Side-chain replacements in a nanobody against an archaeal DNA-binding protein

The starting design was a 113-residue nanobody (VHH), modelled with all three CDR loops against the helices and a connecting loop of an archaeal DNA-binding protein. All structures and binding changes described here are computational predictions, not experimental observations.

Target sequence: MSEMTEEGEEGNASAYEKALEEARKERIAELQRRETLKQLLEPAAYERLANIRAASPQTYQQLASLVIYLYQNGQLRGKLSEEALQQLIGKIVSNRRETKITRISK

Starting nanobody: QVQLQESGGGLVQPGGSLRLSCAASGTTGGPLAWGWYRQAPGKERELVASIGLYDFINYAESVEGRFTISRDNVKNTLYLQMNSLKPEDTAMYYCRDFVDGSWGQGTQVTVSS

A model of the two together, with the target as the first chain:
Amino acid sequence: MSEMTEEGEEGNASAYEKALEEARKERIAELQRRETLKQLLEPAAYERLANIRAASPQTYQQLASLVIYLYQNGQLRGKLSEEALQQLIGKIVSNRRETKITRISK
Amino acid sequence: QVQLQESGGGLVQPGGSLRLSCAASGTTGGPLAWGWYRQAPGKERELVASIGLYDFINYAESVEGRFTISRDNVKNTLYLQMNSLKPEDTAMYYCRDFVDGSWGQGTQVTVSS
């Protein structure tokens, strides 16, 4: 029965376990965010957001954060319609294209 | 990104009125949700009034009944009519586009006793 712990092996196992715990926390947080979004979006809008999540994770992250932010700041009451979601998508996409054009033109 | 330019601030006596304007440019269609914040010296920036999605209007309790927010979609301009001004309304007033996250540079409102 050894109390001595090899620092290298214990350090590697501890780093691995910390990485697993962080991944679990991120998964739980994402599931909680999806449940929140389900309550904030009309069914058709939620389905469209899920399709975006599969096709464009970057757009999904921006859009999901924006919807929750707008609700938390009193800028959205009631459920967001598919039409309103499309307006938000348009603003997000337009801002990316405008930013890229500015950088390229120097 | 939307560019926001505030104007209309100034020095006014208690009980006076001011009208702030925020002109939006830089993208088509104008802001979908925007509003006014203010920041007094030594305090955090706080929401004063906003027009959200579906034209839903919010006011801070401290200004409700005295301030009126409105917009002109043709000019892409947001207004804040401030009546019955008090010394505690003294602050830098900022316009913000909630969707874009952009801020204006601010316009100073000073209500002197």

Numbering runs sequentially along each chain, without an antibody scheme. The binder's CDR2 lay along the target loop, with Ser50 and the backbone of Leu53 hydrogen-bonded to target Gln75, Asn58 to the backbone of target Gly74, and Tyr54 to that of target Ser81. Binder Phe56 rested against target Arg77.

In CDR3, Arg96 and Asp100 formed hydrogen bonds with target Tyr69 and Asn95, respectively, while Phe98 lay against target Tyr69 and Gln75, and Val99 against target Leu88 and Lys91. CDR1 held that lysine through backbone hydrogen bonds, and the binder's Gln1 reached target Glu98. Every replacement below was made in the binder, on the running best at the time.

I51V/L53F, in CDR2, was a predicted gain for binding. Position 51 only grazed target Gln75, before and after. Phe53 kept the backbone hydrogen bond to Gln75 and added contacts with target Leu70, Leu80, Ala84 and Leu88. An aromatic ring suits such a nonpolar patch and is the likelier source of the gain, although the two replacements were not separated. Both were carried forward.

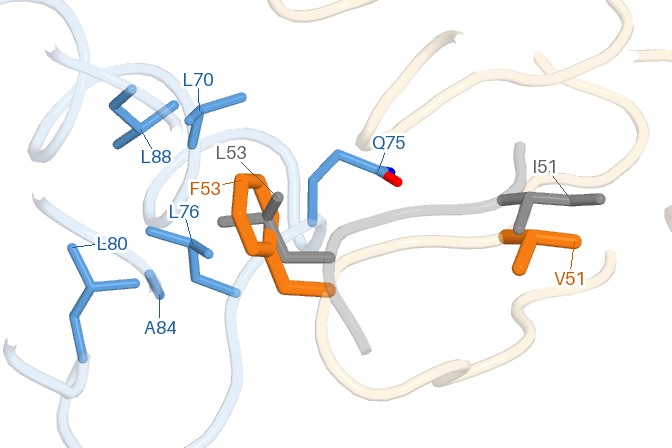
I51V/L53F beside target Leu70, Gln75, Leu80, Ala84 and Leu88, with old side chains in gray, new ones in orange and target residues in blue. In every panel, a dashed line is a polar contact in that particular model; the text follows the consensus of the predictions, so the two can differ.

What the F53Y variant did to predicted binding, relative to the running best, was reduce it sharply. The complex could no longer be modelled reliably. Tyrosine adds only a hydroxyl, but among the target's leucines that group would probably be crowded and short of a hydrogen-bond partner.

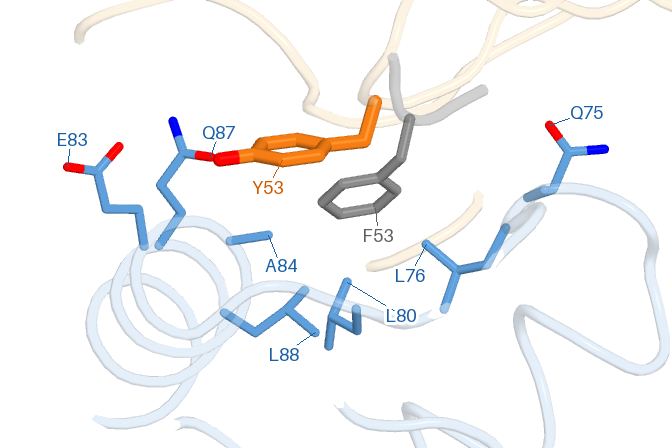
F53Y laid onto the earlier pose, near target Leu76, Leu80, Ala84 and Leu88.

G52A was computed to be strongly unfavorable for binding. Gly52 had only a glancing contact with target Gln75, yet adding a methyl group left the nanobody without a dependable placement. Glycine may allow a close approach or a backbone shape that the neighboring Phe53 needs.

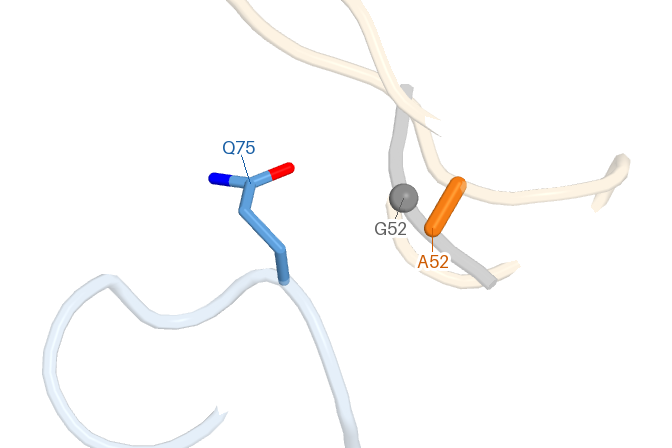
G52A superimposed on the earlier pose, beside target Gln75.

As I read the prediction, Y54F was a large loss for binding. In the running best, Tyr54 of CDR2 hydrogen-bonded to both the backbone and the side chain of target Ser81. Phenylalanine lacks the hydroxyl, and no trustworthy arrangement emerged, which suggests that this polar attachment mattered.

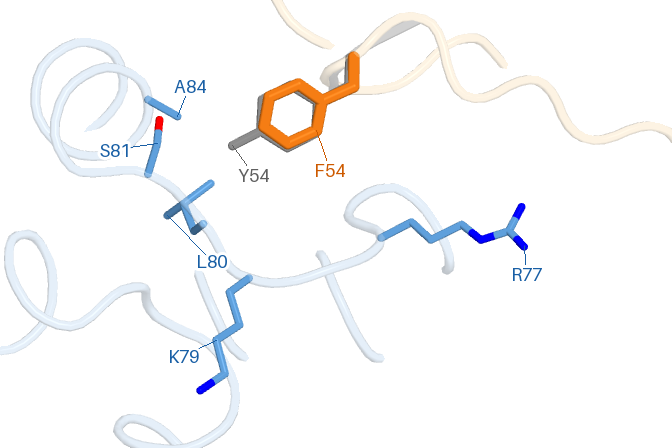
Y54F overlaid on the earlier pose, near target Lys79, Leu80, Ser81 and Ala84.

The effect of G101K, in CDR3, was to improve predicted binding. Gly101 had made no consistent contact with the target, whereas Lys101 lay against target Tyr69. Lysine's long hydrocarbon stem can cover an aromatic ring while its charge stays in water, a plausible reason for the gain. This variant became the running best.

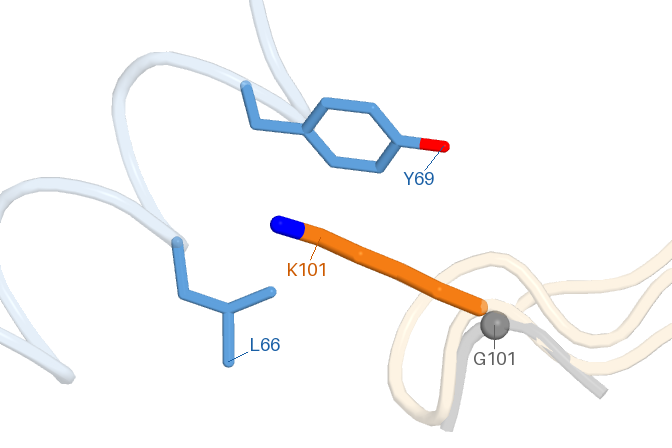
G101K with target Leu66 and Tyr69.

F98L was predicted to be highly unfavorable. Phe98 in CDR3 had rested against target Gln75, and with leucine the binding mode became uncertain. Leucine is also hydrophobic, so the ring's reach and flat face seem to have counted for more than nonpolar character alone.

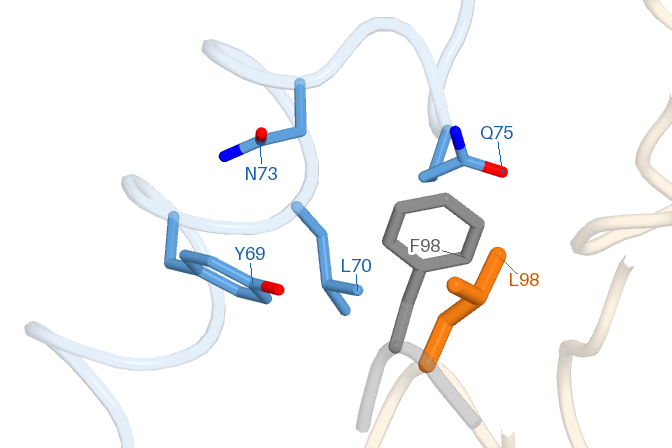
F98L with target Tyr69, Leu70, Asn73 and Gln75.

F53I was, on my reading, a non-event for predicted binding. Ile53 kept the backbone bond to target Gln75 but gave up the ring's contacts with Leu70, Leu80, Ala84 and Leu88, while binder Tyr54 picked up Ala84. That may have compensated, but the contacts do not fully explain the tie, and they caution against treating the ring as essential. Phe53 stayed.

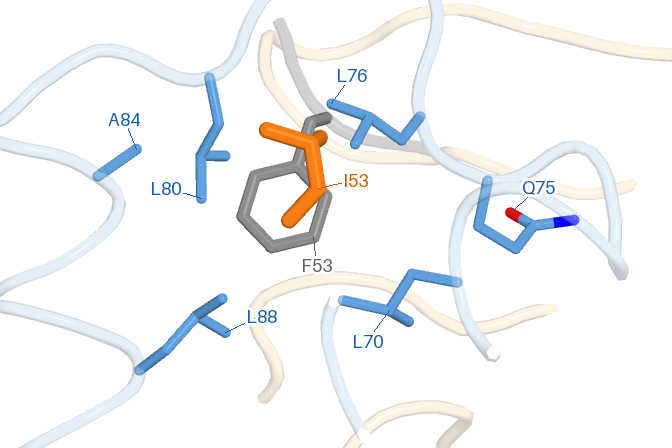
F53I with target Leu70, Gln75, Leu80, Ala84 and Leu88.

What A33L/F98N did to computed binding was cut it severely, leaving no credible model of the complex. Ala33 in CDR1 had just brushed target Gln75, the residue that Phe98 lay against. Leucine could have crowded this spot, and the small, polar asparagine removed the ring. Either or both could have been responsible.

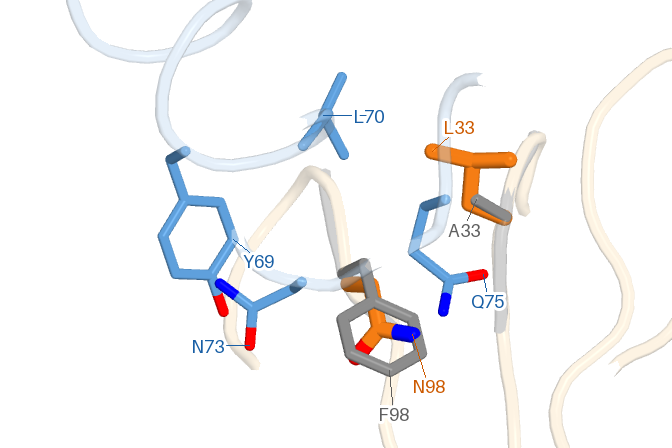
A33L/F98N laid onto the earlier pose, near target Tyr69, Asn73 and Gln75.

R96Y, in CDR3, was favorable for predicted binding. Like the arginine, Tyr96 hydrogen-bonded to target Tyr69, and the backbone of binder Gln1 gained a bond to target Asn95. A stiffer, uncharged side chain may make the Tyr69 bond at lower cost, though that does not directly explain the change at Gln1. The replacement was kept.

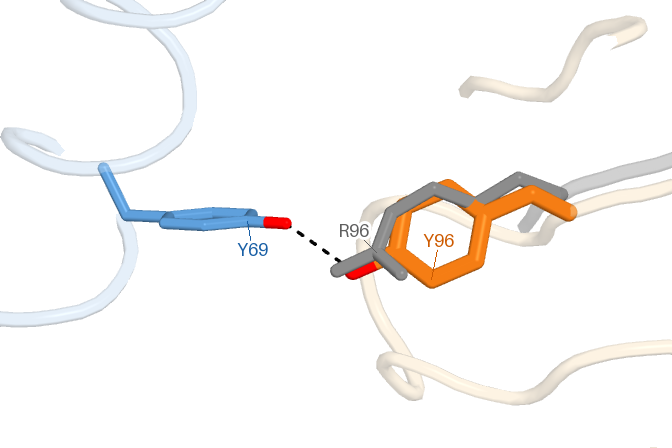
R96Y beside target Tyr69.

G52H came out as a heavy loss for predicted binding. Where glycine had skimmed target Gln75, histidine introduced a whole ring, and the nanobody found no well-defined position. Together with the alanine result, this suggested that position 52 has little tolerance for a side chain.

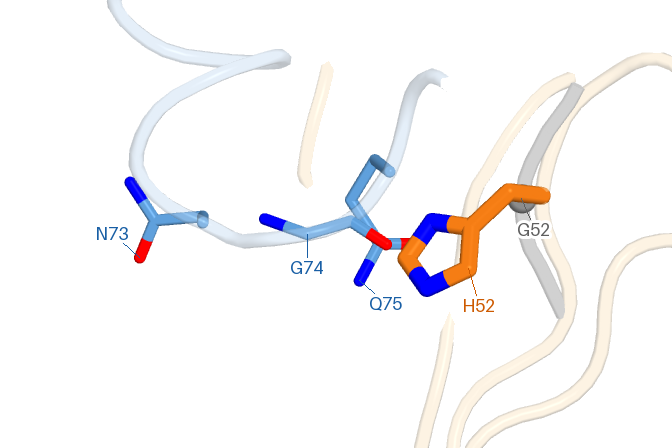
G52H superimposed on the earlier pose, near target Asn73, Gly74 and Gln75.

Relative to the running best, S50A/Y96S greatly reduced predicted binding. Ser50 had hydrogen-bonded to target Gln75, and Tyr96 to target Tyr69. Alanine has no hydroxyl, and serine at 96 is probably too short to span the gap. The modelled complex was unreliable, and the damage could not be assigned to either replacement alone.

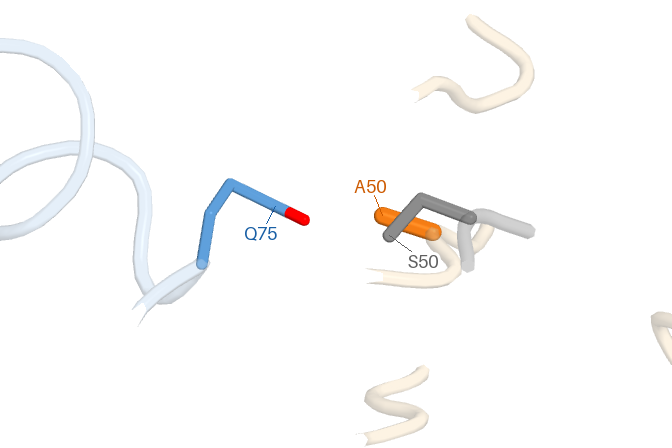
The S50A replacement beside target Gln75.

F53G was very unfavorable for computed binding and gave no convincing docked arrangement. Glycine could in principle still make the backbone bond to target Gln75, but it offers nothing to the nonpolar patch and loosens the loop. Since isoleucine had been tolerated, some hydrophobic bulk appears necessary here, perhaps partly to hold CDR2 in shape.

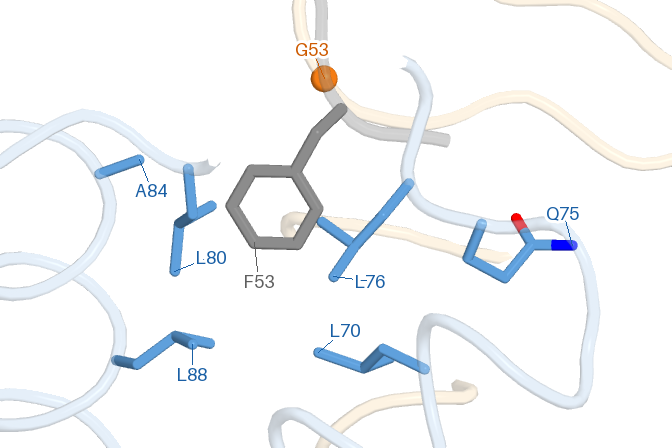
F53G overlaid on the earlier pose, near target Leu70, Gln75, Leu80 and Leu88.

I took F53L/Y54F to be a plain loss for predicted binding. Leu53 touched target Leu76 in place of the patch and lost the backbone bond to Gln75, while Phe54 exchanged the Ser81 hydrogen bonds for contact with Ala84. Binder Gln1, Ala33 and Phe98 also let go of target Asn95, Gln75 and Tyr69, respectively. The setback was milder than with Y54F alone on an earlier design, so the hydroxyl's value may depend on its surroundings.

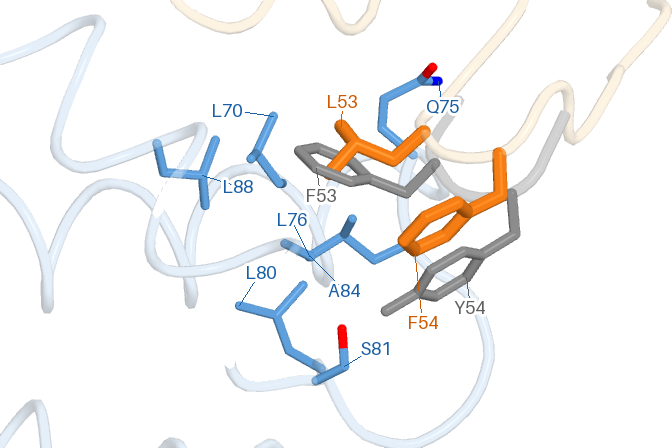
F53L/Y54F with target Gln75, Leu76, Leu80, Ser81 and Ala84.

What F98L did, tried again now that Tyr96 was present, was lower predicted binding steeply. This time the complex could be modelled. Phe98 had spanned target Tyr69, Asn73 and Gln75, but Leu98 reached only Gln75, and binder Gln1 lost its bond to target Asn95. This supported the idea that leucine covers too little of the surface.

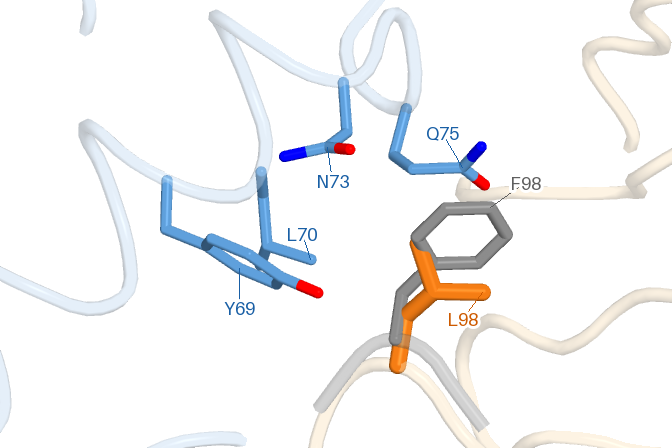
F98L in the Tyr96 design, with target Tyr69, Asn73 and Gln75.

G26F/F98D was predicted to be deeply unfavorable, and its placement was left unresolved. Gly26 in CDR1 had been in marginal contact with target Glu98. Aspartate at binder position 98 put a short, charged group where the ring had covered uncharged residues. That fitted the other losses there, although the added bulk at 26 may have contributed.

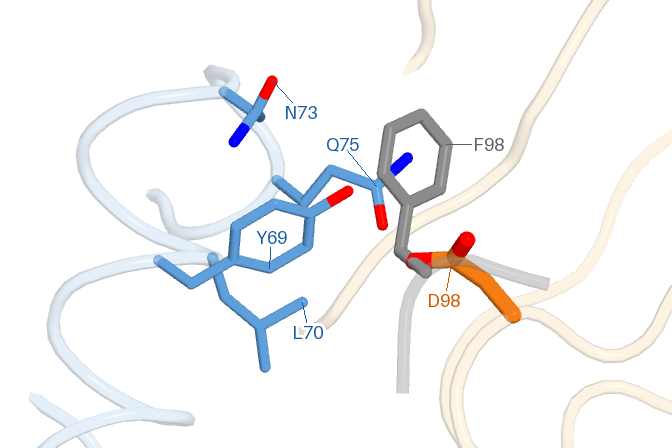
The F98D replacement with target Tyr69, Leu70, Asn73 and Gln75.

G29P/F98H amounted to a loss for modelled binding. In CDR1, Pro29 turned a faint contact with target Lys91 into close packing and a backbone hydrogen bond, but binder Thr28 lost its own bond to that lysine. His98 hydrogen-bonded to target Tyr69 and Gln75, yet stayed packed only against Gln75. The drop was smaller than for the other variants at 98, perhaps because a flat ring remained, though the proline clouds the comparison.

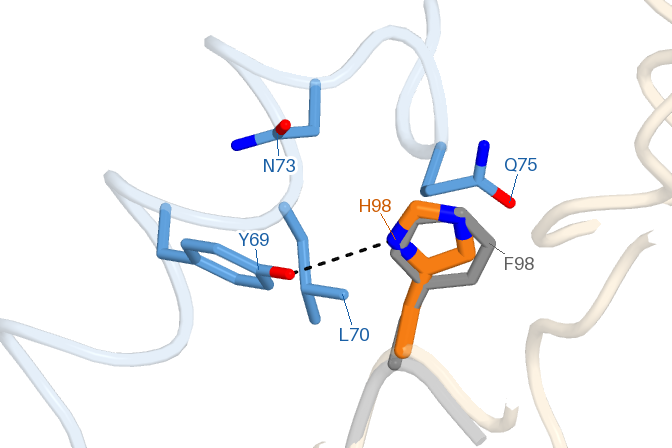
The F98H replacement with target Tyr69, Leu70, Asn73 and Gln75.

The result of F56D/Y96K was a large reduction in predicted binding. Asp56 still lay against target Arg77, with no salt bridge evident, and Lys96 still hydrogen-bonded to target Tyr69. Elsewhere, binder Ala33 lost contact with target Gln75, and Tyr54 lost its bond to the side chain of target Ser81. Trading both rings for charges may have shifted the interface, but their separate effects are unknown.

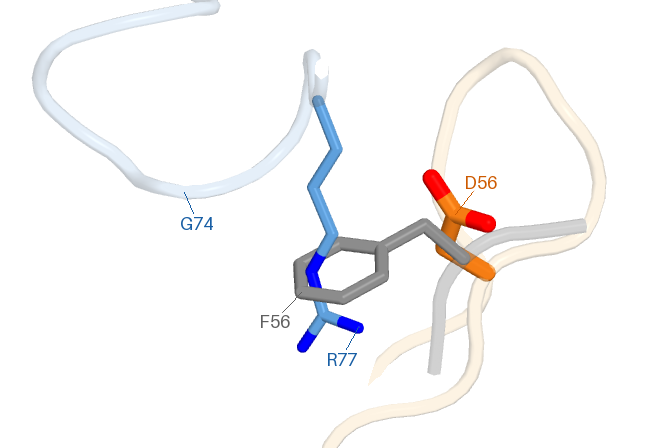
The F56D replacement with target Gly74 and Arg77.

F56Y was neutral for predicted binding. Tyr56 rested against target Arg77 as the phenylalanine had, a common pairing of an aromatic ring with arginine. The added hydroxyl found no partner on the target and presumably faced water. Phe56 was retained.

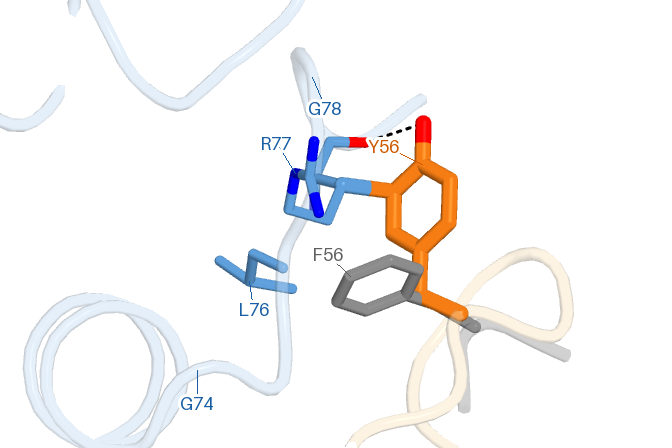
F56Y with target Gly74, Leu76, Arg77 and Gly78.

The best design overall carried I51V/L53F/R96Y/G101K. It was predicted to bind far better than the starting design, and its interface was modelled with confidence.

Final nanobody: QVQLQESGGGLVQPGGSLRLSCAASGTTGGPLAWGWYRQAPGKERELVASVGFYDFINYAESVEGRFTISRDNVKNTLYLQMNSLKPEDTAMYYCYDFVDKSWGQGTQVTVSS

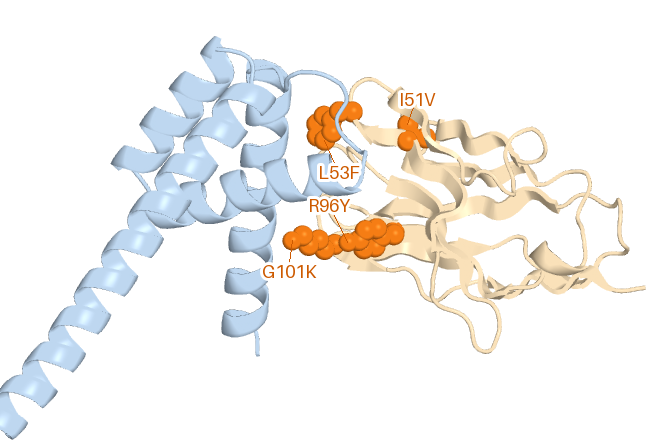
The whole final complex, with the target in pale blue, the binder in pale orange and the side chains that differ from the start as orange spheres.

For this target, the predictions favor a binder that grips the loop around Gln75 and covers the helical surface beside it. In CDR2, that means glycine at 52, a sizable nonpolar residue at 53 and tyrosine at 54 to bond with target Ser81. Phenylalanine at 53 covered the Leu70, Leu80, Ala84 and Leu88 patch, and isoleucine did about as well overall. Either phenylalanine or tyrosine at 56 suits target Arg77.

In CDR3, the predictions favor surrounding target Tyr69 with a hydrogen-bonding tyrosine at 96, a lysine at 101 and a phenylalanine at 98 that also spans target Asn73 and Gln75. The binder's Ser50, Asn58, Val99 and Asp100, and the CDR1 backbone bonds to target Lys91, persisted from start to finish, though their individual worth was not tested.

The changes to avoid, by these predictions, are adding a side chain at 52, putting tyrosine or glycine at 53, removing the hydroxyl at 54 and giving up the phenylalanine at 98. Charges at 56 and 96 fared badly when introduced together. Even conservative replacements could carry a large predicted cost, with a single hydroxyl unwelcome beside the target's leucines but valuable one residue along, at target Ser81.